# Mutating a minibinder against a CENP-V/GFA domain-containing protein

The target is a CENP-V/GFA domain-containing protein.

Target sequence: MVTGDCLCGVVRFEIDGPIRNIVYCHCSQCRKAQGSAFATNGIVRASGFRITAGEDALTGYESTSGQTKFFCKICGSPILSKSESRPDDVRVRLGTIDSDIEERPVAHIFATSKANWEEICGDLPQYEGYEPGRNER

Starting binder sequence: GIELEELSFAPSVSEAEAEFMREEARKLLEKLLSGEARYDGEDVIYLTFQGREFFAGVDADQLTVFFYDDKSEEHPYSVKVKENQ

In silico complex, binder last:
């Protein structure tokens, strides 16, 4: 059982199951959405993700039709995103996880769009688009 | 409409599939340029053509669309806005 929360602690969640396809996304929209040099997200089965407190503080922003990013309306922490076309999965913002986890990032994606002030370090593969196997079932 | 430049075009992509993908990319890029849509790298776009599923990612910084199917490690088809102005 993995747990997490927003900055103010009002929105809380649990994850039961694996966190798949943990990636660092360098596109400017992801950087703006998380206020960071890159976004860190992982895919979780919707049936294994549960808001345990503060659901009424969880607010959505629909960035394009059918794609909604959820955040705490009190502190602004981004929590997850959902796609109507893939209702069985959610994408969790790893920065809000409090538990230690076994899973590790597998790639940098949209790497050619990194901020000009950042240097990507380490041995993870870098892709200009998505990593291999993103939509494997 | 906007002009597109093909960046990758794998042999596994038929001409009919490429024409479909190019037109879908035009629609996505026109929405991006008009401000109607904001895409990030996590906003996967799912498409179906003649019963076959594809998915796409839009790079708003590069004005590029990458297309994928369930069998490739790389994007078998991709296009960007042609810089000619």
């Amino acid at each position: 059982m993995v747990t997490g929360d927003c900055l103010c602690g009002v929105v809380r969640f649990e994850i039961d199951g694996p966190i798949r396809n943990i990636v660092y996304c360098h596109c400017s929209q992801c950087r703006k959405a998380q206020g960071s040099a890159f976004a860190t997200n992982g895919i979780v089965r919707a049936s294994g993700f549960r808001i345990t407190a503060g659901e009424d503080a969880l607010t959505g922003y629909e960035s394009t039709s059918g794609q909604t990013k959820f955040f705490c309306k009190i502190c602004g922490s981004p929590i997850l995103s959902k796609s109507e076309s893939r209702p069985d999965d959610v994408r969790v913002r790893l920065g809000t996880i409090d538990s230690d986890i076994e899973e590790r990032p597998v790639a940098h994606i949209f790497a050619t769009s990194k901020a000009n002030w950042e240097e990507i370090c380490g041995d993870l593969p870098q892709y200009e688009g998505y990593e291999p196997g993103r939509n494997e079932r | 409409g906007i002009e597109l430049e093909e960046l990758s075009f794998a042999p596994s992509v038929s001409e009919a599939e490429a024409e479909f993908m190019r037109e879908e990319a035009r629609k996505l890029l026109e929405k991006l340029l008009s401000g109607e849509a904001r895409y990030d790298g996590e906003d996967v776009i799912y498409l179906t053509f003649q019963g076959r599923e594809f998915f796409a990612g839009v790079d708003a910084d590069q004005l590029t669309v990458f297309f994928y199917d369930d069998k490739s490690e790389e994007h078998p088809y991709s296009v960007k806005v042609k810089e000619n102005q």

All structures and effects on binding described here are computed predictions, not laboratory measurements.

## 1. Asp59Tyr

Asp59, in the binder's third strand, rests against target Phe110 and hydrogen-bonds to Ser113. With Asp59Tyr installed, the binder is predicted to be far inferior to the starting design. The mutant has no reliable bound pose; a bulky ring may not fit where the short aspartate does.

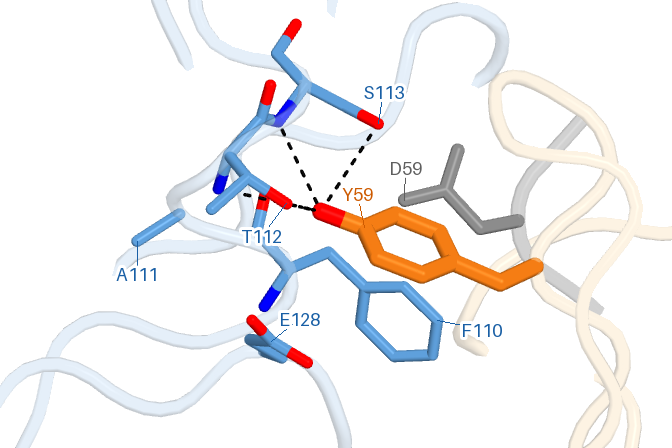
Asp59Tyr, with the old side chain gray, the new one orange, and target residues including Phe110 and Ser113 blue. These views use one predicted model apiece and draw its polar contacts as dashes; the text counts only contacts that most of the models share.

## 2. Gly57Trp

On the same strand, Gly57 only grazes target Phe110 and Tyr130. Following Gly57Trp, the binder is expected to bind much less tightly than the start. No convincing complex emerges, suggesting that the target's rings need the room glycine leaves.

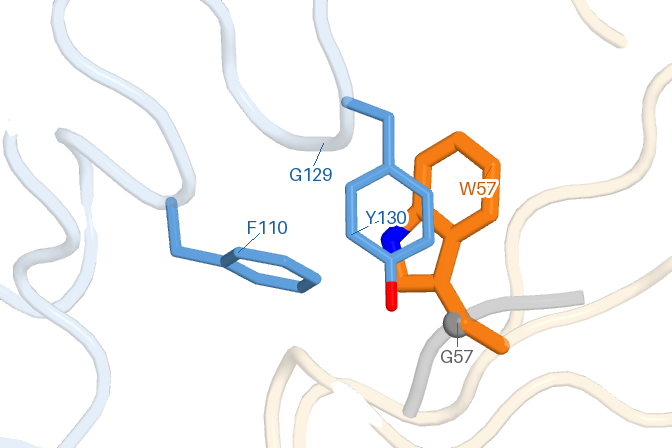
Gly57Trp beside target Phe110, Gly129 and Tyr130.

## 3. Asp43Ser

Binder loop residue Asp43 forms salt bridges with target Lys69 and Arg91, hydrogen-bonds to Ser63 and touches Gln67. If Asp43Ser is introduced, predicted binding improves, making this mutant the current lead.

Serine merely brushes target Gln67 and Tyr130, while binder Glu42 picks up the salt bridge to Lys69. Removing a carboxylate from this acidic loop may let its neighbors settle into better positions.

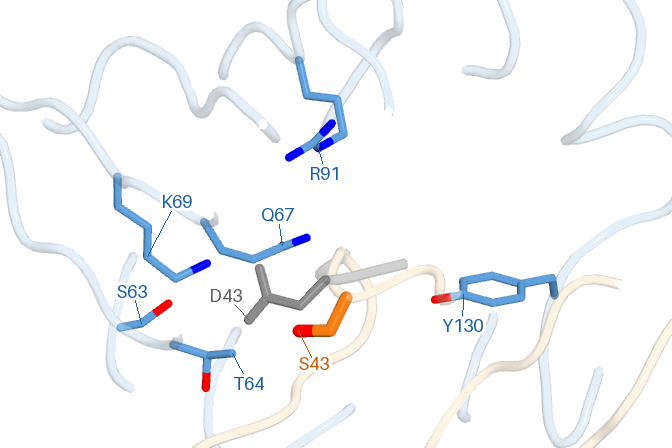
Asp43Ser among target Ser63, Gln67, Lys69 and Arg91.

## 4. Tyr68Leu

Tyr68, in the binder's fourth strand, lies against target Tyr130 and hydrogen-bonds to its backbone. With Tyr68Leu in place, the modelled binder is far inferior to the current lead. Leucine still touches Tyr130 but cannot make the hydrogen bond, so hydrophobic contact alone appears insufficient.

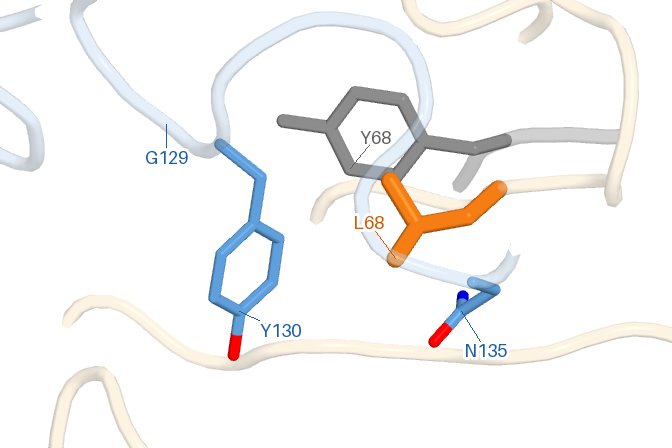
Tyr68Leu near target Gly129, Tyr130 and Asn135.

## 5. Glu73Gln

Glu73 sits in a binder loop, touching target Pro132. Following Glu73Gln, the binder is predicted to bind about as tightly as the current lead, which keeps its glutamate. Glutamine makes no lasting target contact, suggesting that the proline contact contributes little.

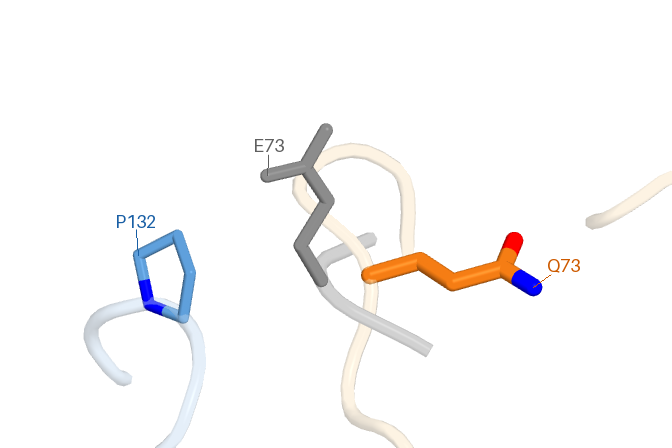
Glu73Gln next to target Pro132.

## 6. Asp40His/Glu42Phe/Tyr46Glu

Binder Asp40 touches target Gln29 and Cys30 and pairs with Lys69. Binder Glu42 hydrogen-bonds to target Asn41 and Ser81 and pairs with Lys69, Arg91 and Arg93, while binder Tyr46 meets target Ser85. If Asp40His/Glu42Phe/Tyr46Glu is introduced, binding is expected to weaken sharply.

The mutant cannot be placed with confidence. Stripping acids from a loop that faces positive charges is a plausible cause, though no single mutation can be blamed.

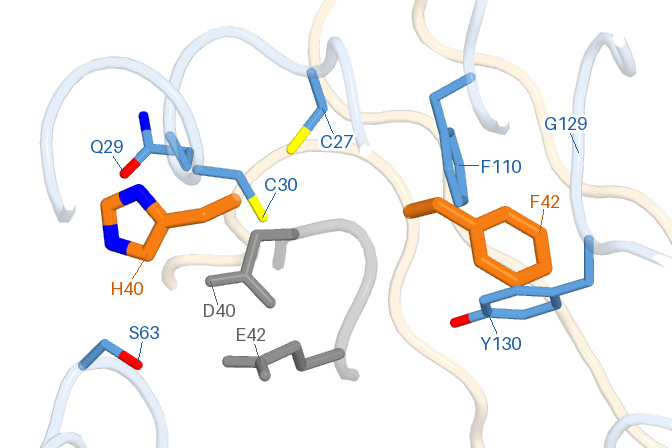
Glu42Phe and Asp40His, laid onto the earlier design's pose, with target Gln29, Cys30, Phe110 and Tyr130.

## 7. Phe55Tyr

Phe55, in the binder's third strand, nestles against target Tyr130 and Asn135. With Phe55Tyr installed, the prediction is a roughly equivalent binder, and the current lead stands. Tyrosine keeps both contacts, so the added hydroxyl seems to be tolerated without offering much.

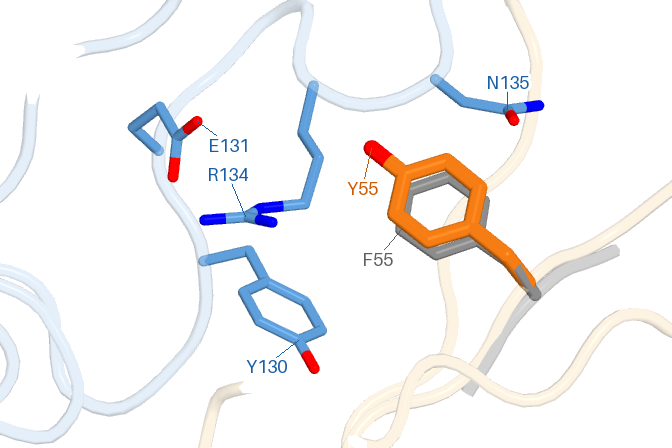
Phe55Tyr alongside target Tyr130, Arg134 and Asn135.

## 8. Glu42Met

Binder Glu42 reaches from its loop to target Lys69, Arg91 and Arg93, with hydrogen bonds to Asn41 and Ser81. Following Glu42Met, the binder is computed to bind far less tightly. Methionine leans on Asn41 and Arg91, but the salt bridges and hydrogen bonds vanish. Filling the space apparently cannot replace them.

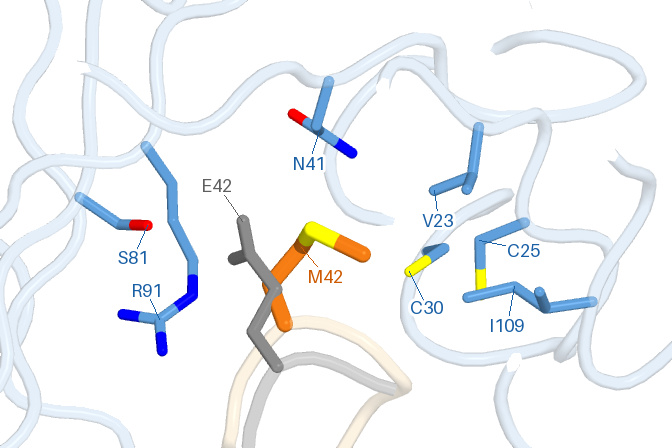
Glu42Met surrounded by target Cys25, Asn41, Ser81 and Arg91.

## 9. Asp40Leu

In the same binder loop, Asp40 contacts target Gln29 and Cys30 and forms a salt bridge with Lys69. If Asp40Leu is introduced, modelled binding weakens.

Leucine preserves the packing but not the salt bridge, and binder Glu42 also lets go of target Lys69 and Ser81. Since leucine and aspartate have similar shapes, charge is the likely difference.

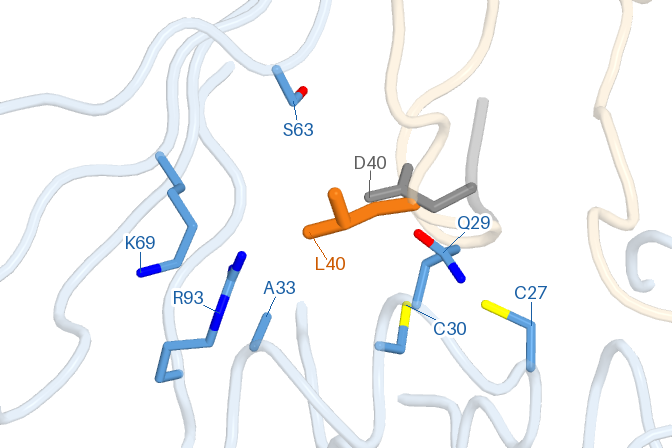
Asp40Leu near target Gln29, Cys30 and Lys69.

## 10. Phe55Ala

The ring of binder Phe55 meets target Tyr130 and Asn135. With Phe55Ala installed, the binder is predicted to be greatly inferior. Alanine loses Tyr130 and scarcely reaches Asn135. A new salt bridge between binder Glu53 and target Arg137 seems unable to offset the missing aromatic surface.

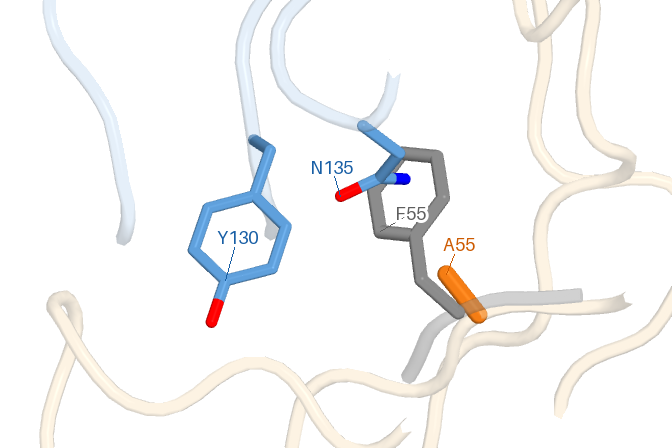
Phe55Ala facing target Tyr130 and Asn135.

## 11. Arg38His/Asp40Arg/Asp61Asn

In the binder's loops, Arg38 hydrogen-bonds to target Tyr61 and Thr64, Asp40 pairs with target Lys69, and Asp61 hydrogen-bonds to target Ser28 and Ser113. Following Arg38His/Asp40Arg/Asp61Asn, the binder is expected to hold on far less tightly.

There is no trustworthy pose to inspect. Arginine at binder position 40 could repel target Lys69, but the other mutations may also contribute.

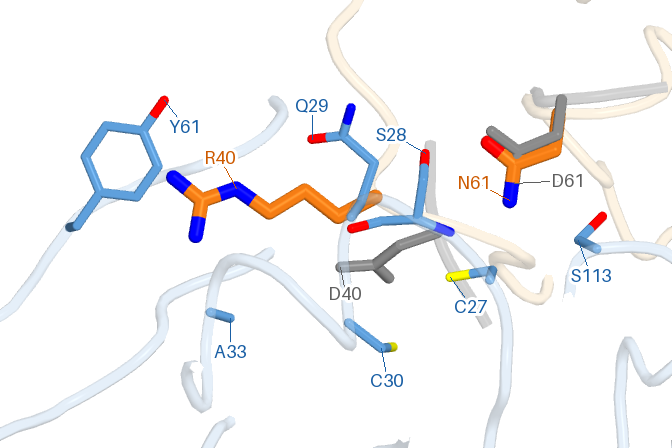
Asp40Arg and Asp61Asn, overlaid on the earlier design's pose, with target Ser28, Gln29, Cys30 and Ser113.

## 12. Tyr46Arg

Tyr46, in the binder's second strand, rests on target Ser85. If Tyr46Arg is introduced, predicted binding weakens greatly. The new arginine lands close to target Arg86 and Arg137, making repulsion between positive charges the likely cause.

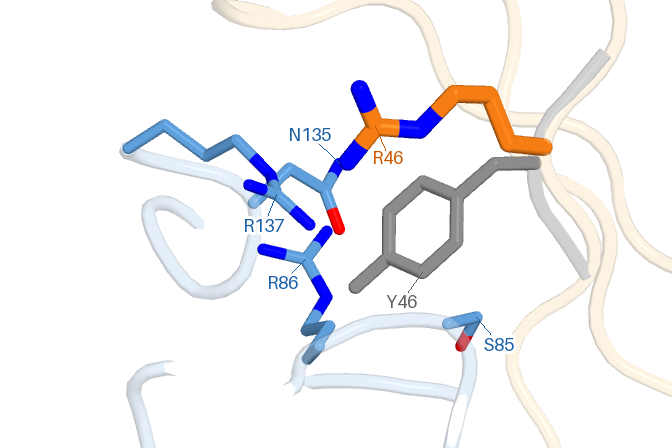
Tyr46Arg with target Ser85, Arg86, Asn135 and Arg137.

## 13. Val44Glu

Binder loop residue Val44 lies against target Tyr130. With Val44Glu installed, the binder is predicted to be superior, and it becomes the current lead, retaining Asp43Ser.

Glutamate keeps the Tyr130 contact, forms salt bridges with target Arg86, Arg91 and Arg134, and adds backbone hydrogen bonds to Ser85 and Tyr130. Binder Glu42 gives up its own salt bridge to Arg91, but placing an acid among these arginines probably more than repays that loss.

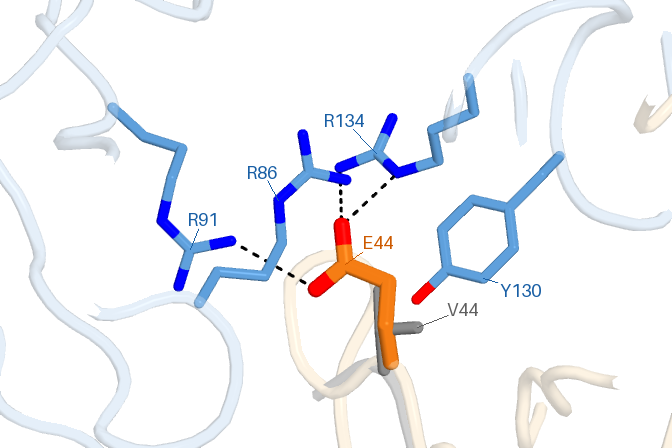
Val44Glu among target Arg86, Arg91, Tyr130 and Arg134.

## 14. Glu42Gly

Binder Glu42 now pairs with target Lys69 and Arg93 and still hydrogen-bonds to Asn41 and Ser81. Following Glu42Gly, the binder is expected to bind less tightly than the current lead. Glycine retains only a backbone hydrogen bond to target Arg91, suggesting that this side chain remains useful even with binder Glu44 nearby.

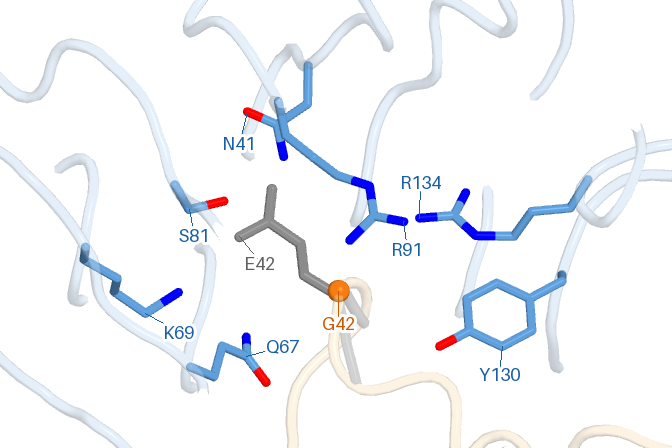
Glu42Gly near target Asn41, Lys69, Ser81 and Arg91.

## 15. Asp40Trp/Val58Lys/Tyr68Met

Binder Asp40 engages target Gln29, Cys30, Gln67 and Lys69. On the binder's strands, Val58 skims target Phe110 and Tyr68 hydrogen-bonds to the backbone of target Tyr130. If Asp40Trp/Val58Lys/Tyr68Met is introduced, computed binding falls steeply.

No dependable complex is predicted. The result fits the earlier losses at binder positions 40 and 68, although the individual effects cannot be separated.

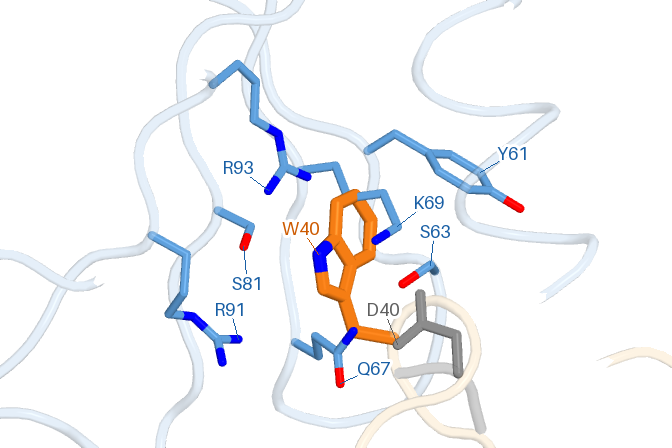
Asp40Trp, superimposed on the earlier design's pose, with target Gln67, Lys69, Arg91 and Arg93.

## 16. Arg38Met/Phe55Tyr/Pro76Val

Binder Arg38 makes backbone hydrogen bonds to target Gln29 and Thr64. Binder Phe55 touches target Tyr130 and Asn135, while Pro76, in the binder's fifth strand, has no persistent target contact. With Arg38Met/Phe55Tyr/Pro76Val installed, the prediction is a superior binder, and all three mutations join the current lead.

Met38 settles against target Gln29 and makes backbone hydrogen bonds to Thr64 and Ser65. Binder Tyr39 and Ser43 also gain contacts with Ser65. Tyr55 keeps the same partners, and Val76 finds no steady one. Phe55Tyr alone is roughly neutral in mutant 7, which hints at a role for the other two mutations without settling the credit.

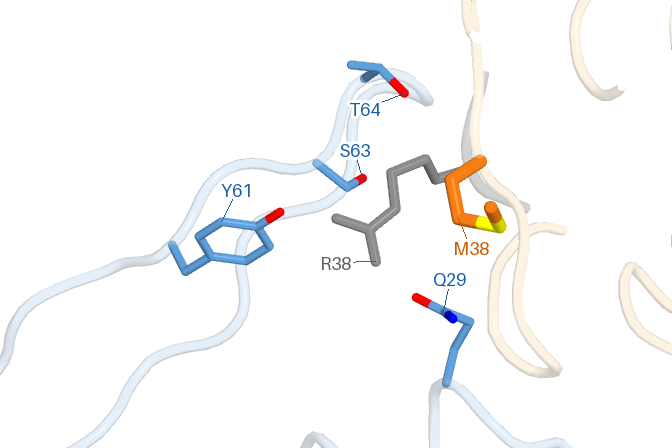
Arg38Met beside target Gln29, Tyr61, Ser63 and Thr64.

## 17. Glu42Leu

In the current lead, Glu42 hydrogen-bonds to target Asn41 and Ser81 and forms a salt bridge with Arg93. Following Glu42Leu, the binder is predicted to bind less tightly.

Leucine fits against target Cys25, Cys30, Asn41 and Arg91 but loses those polar bonds. As with methionine and glycine, the likely problem is the missing carboxylate.

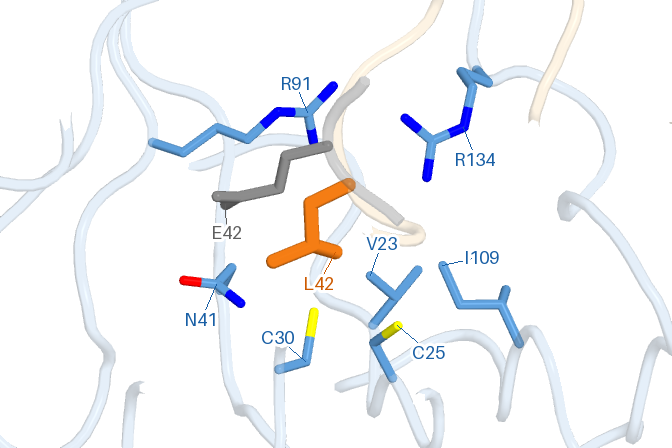
Glu42Leu among target Cys25, Cys30, Asn41 and Arg91.

## 18. Ile2Val

Ile2, near the binder's N-terminus, has no consistent contact with the target. If Ile2Val is introduced, binding is expected to stay about the same, so the current lead is unchanged. Valine likewise sits away from the interface, which probably explains the indifference.

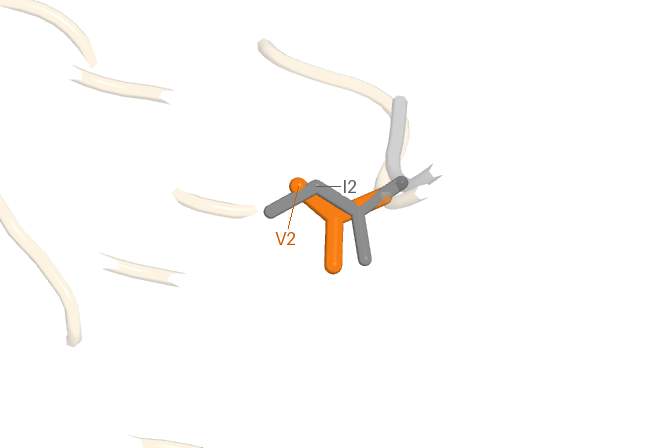
Ile2Val, with no target residue close enough to draw.

## The best design and what the target wants

Mutant 16 is the best overall. It carries Arg38Met/Asp43Ser/Val44Glu/Phe55Tyr/Pro76Val, has a confidently modelled interface, and is predicted to bind far better than the start.

Final binder sequence: GIELEELSFAPSVSEAEAEFMREEARKLLEKLLSGEAMYDGESEIYLTFQGREFYAGVDADQLTVFFYDDKSEEHVYSVKVKENQ

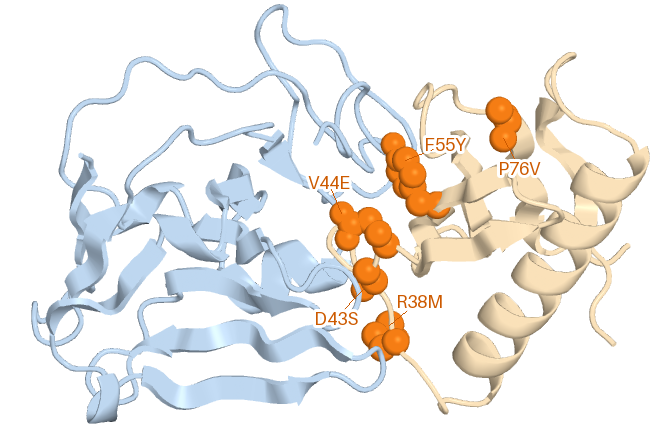
The whole final complex, with the target pale blue, the binder pale orange, and side chains that differ from the start as orange spheres.

The predictions favor an acidic binder loop with carefully placed charges: Asp40 facing target Lys69, Glu42 reaching target Asn41, Ser81 and Arg93, and Glu44 among target Arg86, Arg91 and Arg134. More acid is not always better, since position 43 prefers a small, neutral serine to aspartate.

They also favor aromatic rings around target Tyr130: phenylalanine or tyrosine at binder position 55, and tyrosine at 68, where the hydroxyl can reach the target backbone. Near target Phe110, the binder does best with compact Gly57 and Asp59. Binder Met38 and Val76 are supported only as part of a combination, while positions 2 and 73 tolerate the conservative changes tried.

On the binder, the predictions argue against bulky rings at 57 or 59, positive charge at 46, loss of the rings at 55 or 68, and replacing the carboxylates at 40 or 42, even with hydrophobic side chains that still make contact.